Variants of a helical minibinder against a Clostridium PBP domain-containing protein

The target is a PBP domain-containing protein from Clostridium, possibly a single domain of it. The binder is a 71-residue minibinder.

Target sequence: MKKKRLKTLWLIFSITIAMLGVGCKKDAETKDQKPKNIRIICEDTVLPMVNDLVRDYNLNNDPVVTVESVDRESAFNKLKNSKVDILIGYVQSDNKEIDSEMLAYDSIGIIVNATNKVNSIGTSDLKKIYTGNIVNWEKLKGESKTIVPVAFKNIMNSVQYEFNIKIMDTPVKEQMSSNMQYVGSIEEMKNFVAQNKNAIGFMPGQWYNKESVFLKLNGIDITTSNLKNKLYSLRFPIQMCYSKEKKDSLKELFQYFKSEDCKKIIRKYCIEAF

Starting binder sequence: SEEDIELIELLIKETVQLTKSIEQIIEKHNKAGLKGKPFSDDNEELIELSLSHIAYNIKSIGALIEKIKKE

Structure prediction before any mutation:
Amino acid sequence: MKKKRLKTLWLIFSITIAMLGVGCKKDAETKDQKPKNIRIICEDTVLPMVNDLVRDYNLNNDPVVTVESVDRESAFNKLKNSKVDILIGYVQSDNKEIDSEMLAYDSIGIIVNATNKVNSIGTSDLKKIYTGNIVNWEKLKGESKTIVPVAFKNIMNSVQYEFNIKIMDTPVKEQMSSNMQYVGSIEEMKNFVAQNKNAIGFMPGQWYNKESVFLKLNGIDITTSNLKNKLYSLRFPIQMCYSKEKKDSLKELFQYFKSEDCKKIIRKYCIEAF
Amino acid sequence: SEEDIELIELLIKETVQLTKSIEQIIEKHNKAGLKGKPFSDDNEELIELSLSHIAYNIKSIGALIEKIKKE
Repeated sequence: MKKKRLKTLWLIFSITIAMLGVGCKKDAETKDQKPKNIRIICEDTVLPMVNDLVRDYNLNNDPVVTVESVDRESAFNKLKNSKVDILIGYVQSDNKEIDSEMLAYDSIGIIVNATNKVNSIGTSDLKKIYTGNIVNWEKLKGESKTIVPVAFKNIMNSVQYEFNIKIMDTPVKEQMSSNMQYVGSIEEMKNFVAQNKNAIGFMPGQWYNKESVFLKLNGIDITTSNLKNKLYSLRFPIQMCYSKEKKDSLKELFQYFKSEDCKKIIRKYCIEAF
Repeated sequence: SEEDIELIELLIKETVQLTKSIEQIIEKHNKAGLKGKPFSDDNEELIELSLSHIAYNIKSIGALIEKIKKE
């Protein structure tokens, strides 16, 4: 009995979250509380949508569900080691004891600065930008300005990985643009492009805001119809992964994920699975 | 270089994970009594995506090996 409770790492995490739940308590905190919080982990790729889902599920200041954002490998390792209950993202299960369900579909949009006149790009020209074979916006009917291609420094970042697969042939850097800029997060990508008139980058559609400008890709907009009909080529599933043995304890949350309230939130960012 | 070897190892690890994910989809399909029947649209998309990732990883490993041979 004492051995099972010597894992105090969860106690430290629970105490931190309980302190954020200000004014609540009754009680109450008896430090021996069981881990009743449902812990979601993800990459920043899906963080805007997941944050809103968590807020809506929790309803009040007393959160039952928490979310943490980390890199892809760390997120999956924490799921496999039972440090978290649910992983949401592009990750697929590689363990017979882990189950996965489809939650949504998202896009990767090609972003440019709001002052850029270019509104469409082909995948061939996009590759030429990132390999340095197109270096000036005038080649794309833009202004005579040098292009600043922006990418993620972690090649296994889910967004970078999908971009490489669909647009580039290989991660070997000998053919990358000498003008390339590297960022460490989607927030940094969004801010860099917003602040640099000649930048081009890419980020998940759910990170869109009114300051972001997404190019048409091969003449195709990011729209609900184009995602549902698989016309927009940078379209990707979002799954939730969890231990099979925890399925019953997560039943109420899974009922929420199937609800119309959840679907309304998902639609603000991407498209729901069915 | 040492960075190139580390990248090859990472791509191999990712390829193993993707293969296991496809295996799980097939296993669930067969256990549901659907062996020989088409996959659902969602499972077909996941398999195709995983196969494209595996193909990219193998191509990238090959390119890195050629780069190392020239060094």

The target's site includes helical residues R72 and E73, the loop from Y90 to K96, a largely hydrophobic patch around M156, Y161 and I165, and a strand surface bearing Y105, R235 and P237. The binder lays two helices across it.

All structures here are computer models, and the effects on binding are predicted from them, not measured. Each step makes one or more swaps in the reference, meaning the best design so far, which is initially the starting binder. Swapped residues always belong to the binder.

1. E14→A and Q24→K, both in helix 1. E14 forms a salt bridge with target R72 and rests against M156 and Y161, while Q24 hydrogen-bonds to target S93 and the N95 backbone. The pair is predicted to be deleterious and is dropped. A14 only grazes target M156, K24 bonds to the target I98 backbone instead, and binder S50 loses its hydrogen bond to target Q92. The missing salt bridge is a plausible cause, though the two effects are not separated.

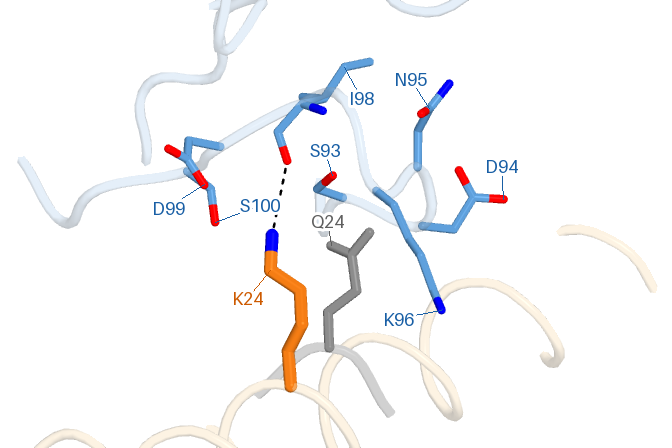
Q24→K beside target residues S93 to S100, with the old side chain gray, the new one orange and the target's residues blue. These views use one predicted model apiece and draw its polar contacts as dashes; the text goes by what most predictions agree on, which may be fewer bonds.

2. N57→W, in helix 2. N57 hydrogen-bonds to target Y161. The swap is predicted to be neutral, so the reference stands. W57 keeps a bond to Y161 and lies against target M156, Y161 and I165. There appears to be room for a large ring, but the extra contact brings no computed advantage.

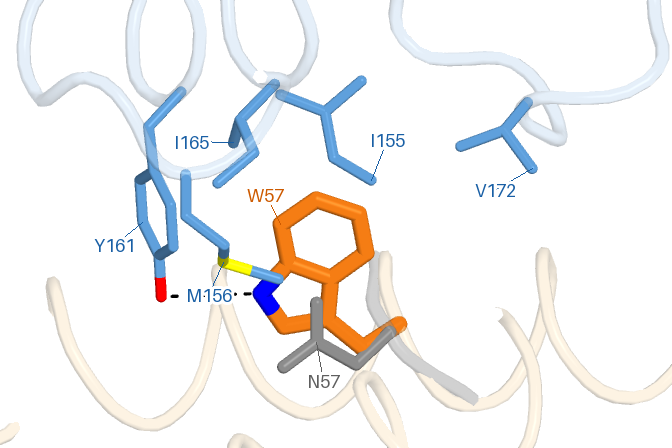
N57→W among target I155, M156, Y161, I165 and V172.

3. Q17→R in helix 1 and A63→I in helix 2. Q17 sits against target D94, and A63 brushes target T170 and V172. The modelled interaction gets stronger, and both swaps enter the reference. R17 keeps the D94 contact and reaches target F76, despite the nearby positive charge of target R72. I63 finds no lasting partner. A long arginine lying against an aromatic ring and an acidic residue could explain the gain, but neither swap is tested alone.

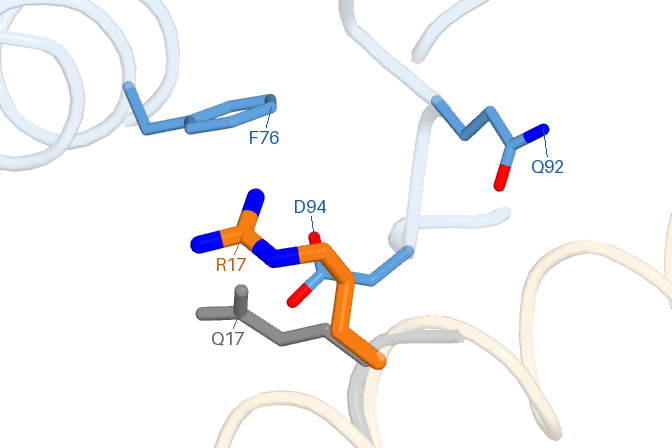
Q17→R with target F76, Q92 and D94.

4. R17→Y and E45→D. R17 contacts target F76 and D94, and E45, in helix 2, forms salt bridges with target K230 and R235. The modelled interaction gets weaker, and neither swap is kept. Y17 and D45 retain those same partners, so the contacts do not readily explain the decline. Either the lost positive charge at 17 or the shorter reach at 45 might contribute.

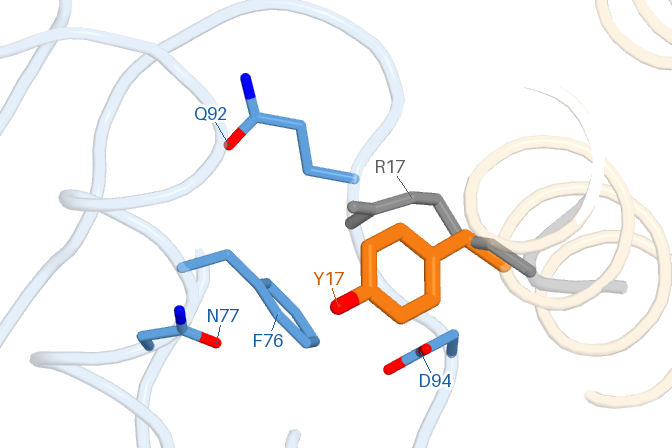
R17→Y with target F76, N77, Q92 and D94.

5. E45→A and Y56→N, both in helix 2. E45 pairs with target K230 and R235, while Y56 leans on target N164 and I165. The combination is predicted to be strongly deleterious and is discarded. A45 loses the salt bridges and only skims target Y105, and N56 touches target I165 and P171. Removing charge pairing and a broad aromatic surface together probably accounts for the large loss, in unknown shares.

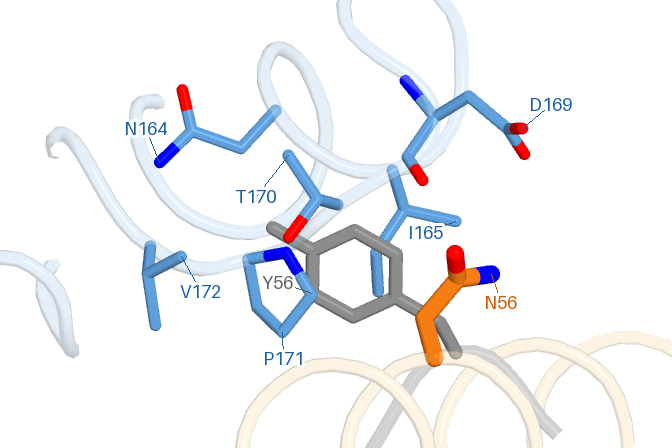
Y56→N with target N164, I165 and D169 to V172.

6. Q24→R. Q24 hydrogen-bonds to target S93 and the N95 backbone. The predicted effect is neutral, leaving the reference as it is. R24 gives up those bonds and lies against target K96, a like charge, while binder K67 picks up contact with target V172. The glutamine's bonds seem to be dispensable.

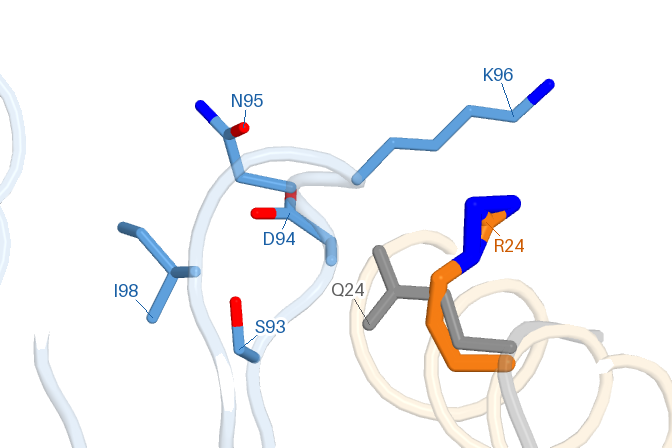
Q24→R with target S93 to K96 and I98.

7. E3→L, near the start of helix 1. E3 has no persistent contact with the target. The modelled interaction is essentially unchanged, and E3 stays. Leucine makes no stable contact either, which probably explains why trading a charge for a hydrophobic group matters so little.

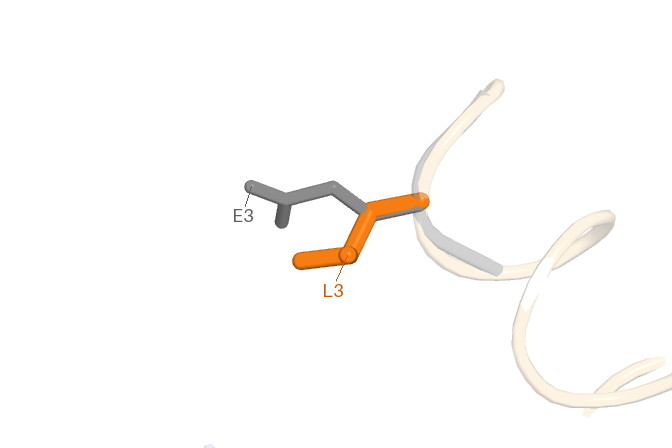
E3→L, with the old binder overlaid on the new pose and no target residue near enough to draw.

8. E14→Q. E14 pairs with target R72 and touches M156 and Y161. The swap is predicted to be deleterious and is not carried forward. Q14 holds only the M156 contact, and a new salt bridge from binder R17 to target E73 does not make up the difference. Glutamine is close to glutamate in size but uncharged, which suggests that the negative charge facing R72 is what counts.

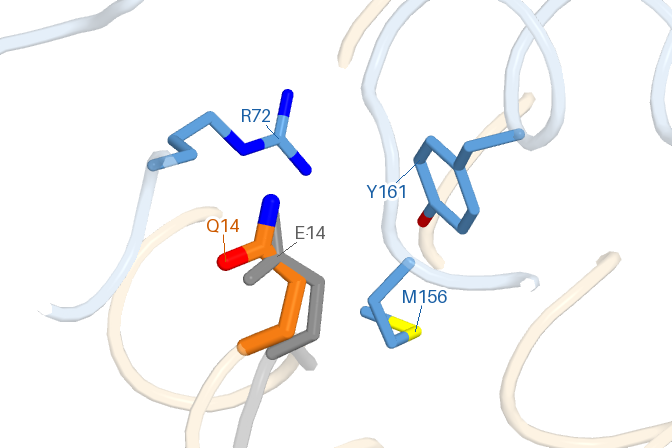
E14→Q with target R72, M156 and Y161.

9. R17→L and Q24→K. R17 lies against target F76 and D94, and Q24 bonds to target S93 and the N95 backbone. The modelled interaction gets weaker, so the reference holds. L17 touches target S93 instead, K24 bonds to the target backbone at N95 and I98, and binder S50 loses its bond to target Q92. Since position 24 tolerates a positive residue in step 6, losing R17 is the likelier cause, although lysine is never tried alone.

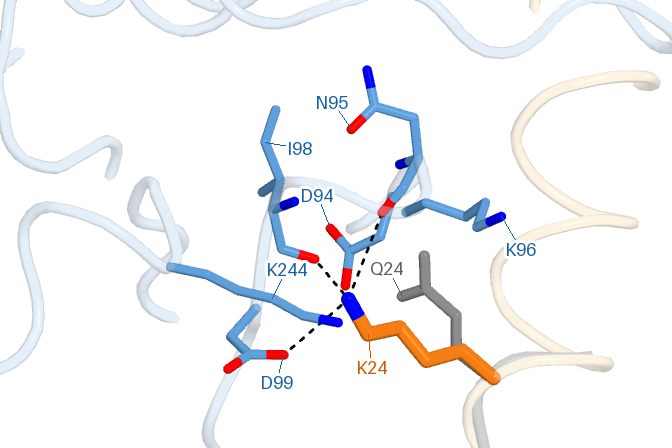
Q24→K near target D94 to K96, I98 and D99, with the old binder overlaid on the new pose.

10. L49→W, in helix 2. L49 rests on target P237. The swap is predicted to be beneficial and joins the reference. W49 keeps P237, adds target Y90 and hydrogen-bonds to target E162. Elsewhere, binder R17 pairs with target E73 and binder D42 reaches target F274, while the bond from binder S50 to target Q92 disappears. The indole may help by offering a hydrogen-bond donor, which leucine lacks, along with a wider surface.

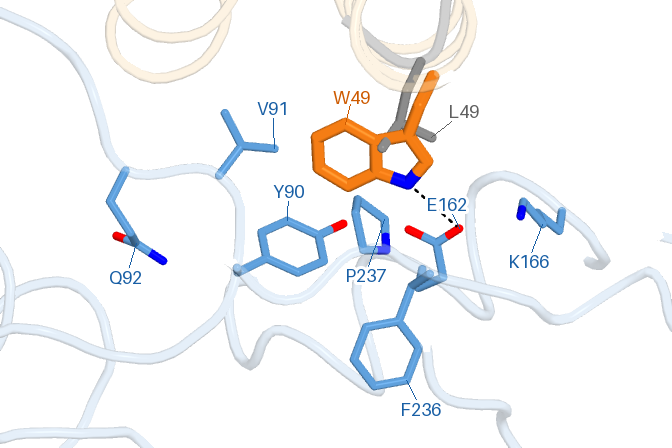
L49→W among target Y90 to Q92, E162 and P237.

11. L10→A, in helix 1. L10 contacts target M156. The change is predicted to be neutral, and the reference keeps leucine. A10 still touches M156, so a small side chain appears to be enough here.

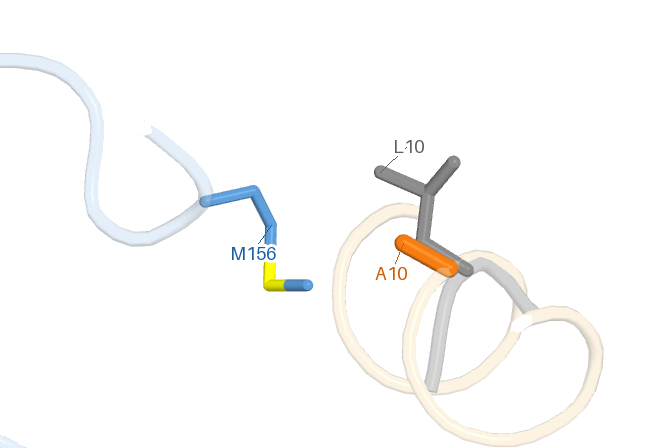
L10→A beside target M156, with the old binder superposed on the new pose.

12. I63→Q. I63 makes only glancing contact with target V172. The modelled interaction stays about level, and I63 remains. Q63 hydrogen-bonds to target T170, while binder E3 pairs with target K173 and binder L64 meets target P171. Polar contacts at the edge of an interface may do little more than replace contacts with water.

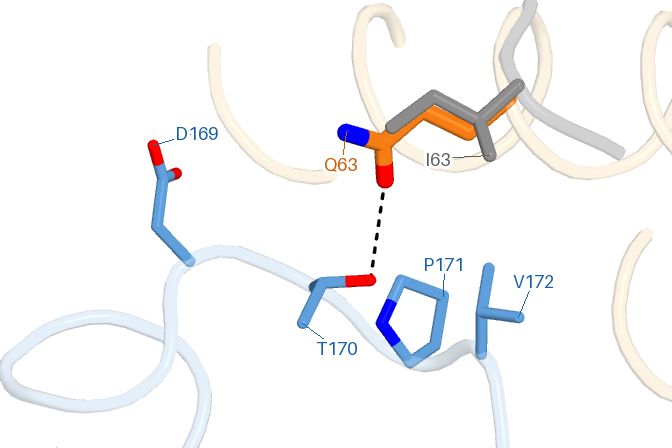
I63→Q with target D169 to V172.

13. W49→R. W49 lies against target Y90 and P237 and bonds to E162. The swap is predicted to be neutral, so tryptophan stays. R49 forms a salt bridge with E162 and still touches P237. Binder S50 regains its bond to target Q92, while binder D42 lets go of target F274. Arginine plausibly substitutes by combining a long aliphatic stem with a tip that suits E162.

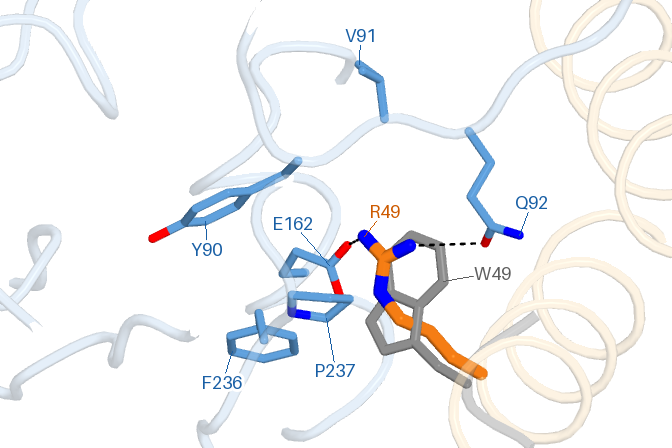
W49→R with target Y90 to Q92, E162, F236 and P237.

14. W49→N. The tryptophan's partners are again target Y90, P237 and E162. The modelled interaction changes little, and the reference is retained. N49 only skirts E162 and P237, and binder S50 again recovers its bond to target Q92. Bulk alone therefore seems not to explain step 10. Tryptophan, arginine and asparagine all offer a polar group near E162, but asparagine's faint contacts leave that explanation tentative.

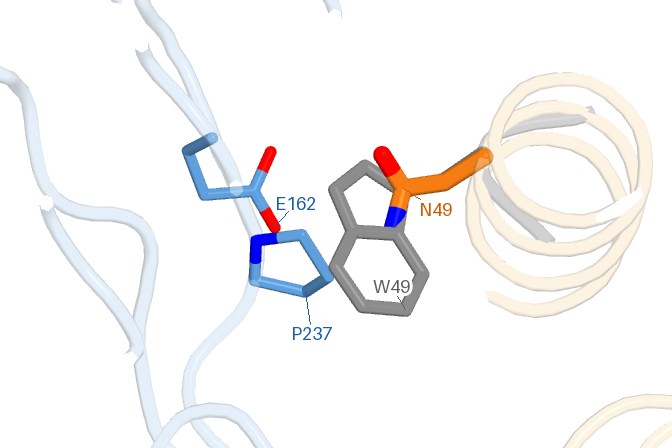
W49→N with target E162 and P237, the old binder overlaid on the new pose.

15. L64→P, late in helix 2. L64 sits against target V172. The swap is predicted to be deleterious and is set aside. P64 has no lasting target contact, and binder K67 loses its salt bridge with target E174. Proline lacks the backbone NH needed for helical hydrogen bonding, so it probably distorts this end of the helix as well as removing a hydrophobic contact.

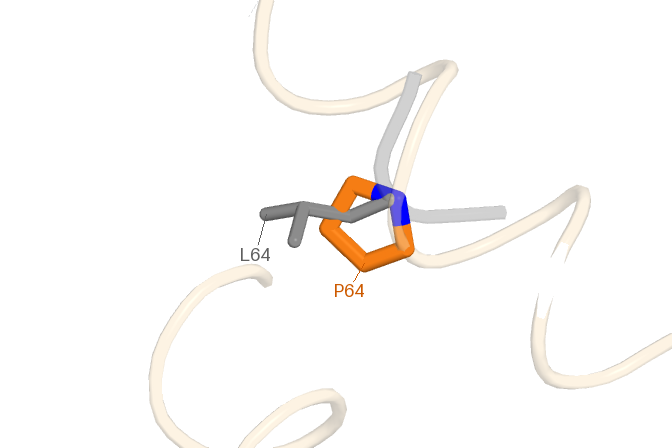
L64→P, with the old binder superposed on the new pose and no target residue close enough to show.

16. E14→V. E14 forms its salt bridge with target R72 and touches M156. The modelled interaction gets weaker, and glutamate stays. V14 only brushes target E73, M156 and Y161. Like alanine and glutamine, valine cannot pair with R72, which supports the inference that this position needs its negative charge.

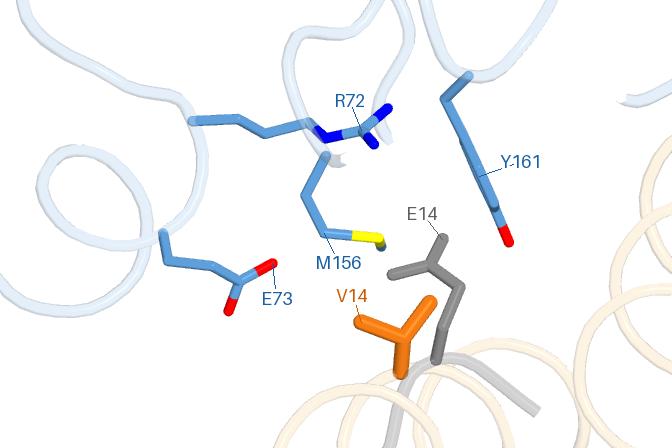
E14→V with target R72, E73, M156 and Y161.

17. L18→A, in helix 1. L18 has only marginal contact with target Y161. The swap is predicted to be strongly beneficial, and this variant becomes the reference. A18 itself hardly reaches target Q92, but binder H53 gains a hydrogen bond to Q92 and binder W49 settles against target E162. Binder D42 loses its bond to the target F274 backbone. The alanine's own contacts do not explain so large a gain; removing bulk may let nearby residues seat better.

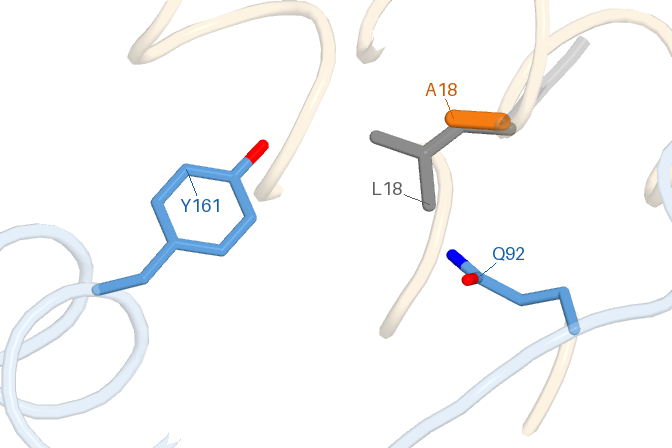
L18→A with target Q92 and Y161.

The best design in the series is that of step 17, which carries Q17→R, L18→A, L49→W and A63→I. Its modelled interaction is much stronger than that of the starting binder, and its interface is predicted with confidence.

Final binder sequence: SEEDIELIELLIKETVRATKSIEQIIEKHNKAGLKGKPFSDDNEELIEWSLSHIAYNIKSIGILIEKIKKE

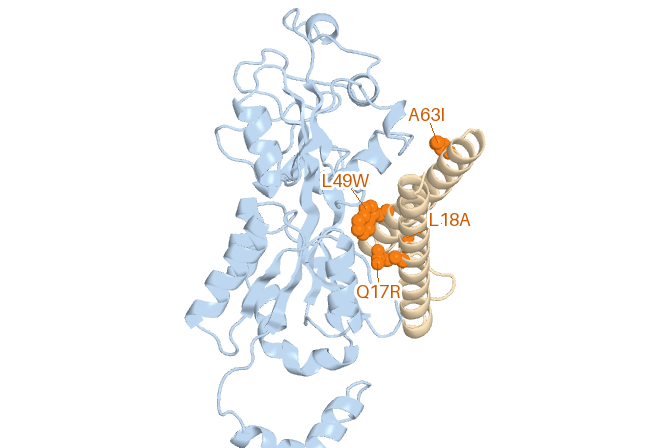
The whole final complex, with the target pale blue, the binder pale orange and side chains that differ from the start as orange spheres.

On binder helix 1, the predictions favor glutamate at 14, facing target R72, and a small side chain such as alanine at 18. They also lean toward arginine at 17, which in the final model lies against target F76 and pairs with E73 and D94, although that position is only ever changed alongside another.

On binder helix 2, they favor a side chain at 49 that can offer a polar group to target E162: tryptophan outperforms leucine, and arginine and asparagine do about as well as tryptophan. Glutamate at 45, opposite target K230 and R235, and tyrosine at 56, over target N164 and I165, are worth keeping, though their separate contributions are unresolved. Position 64 suits a helix-compatible residue such as leucine beside target P171 and V172. Binder L46 and H53 also sit in the modelled interface but are never varied.

Binder positions 3, 10, 24, 57 and 63 tolerate the single swaps tried, and added contacts there bring no predicted gain. The models argue against removing the charge at 14, keeping a bulky leucine at 18, trimming 45 and 56 together, and putting proline into the helix at 64.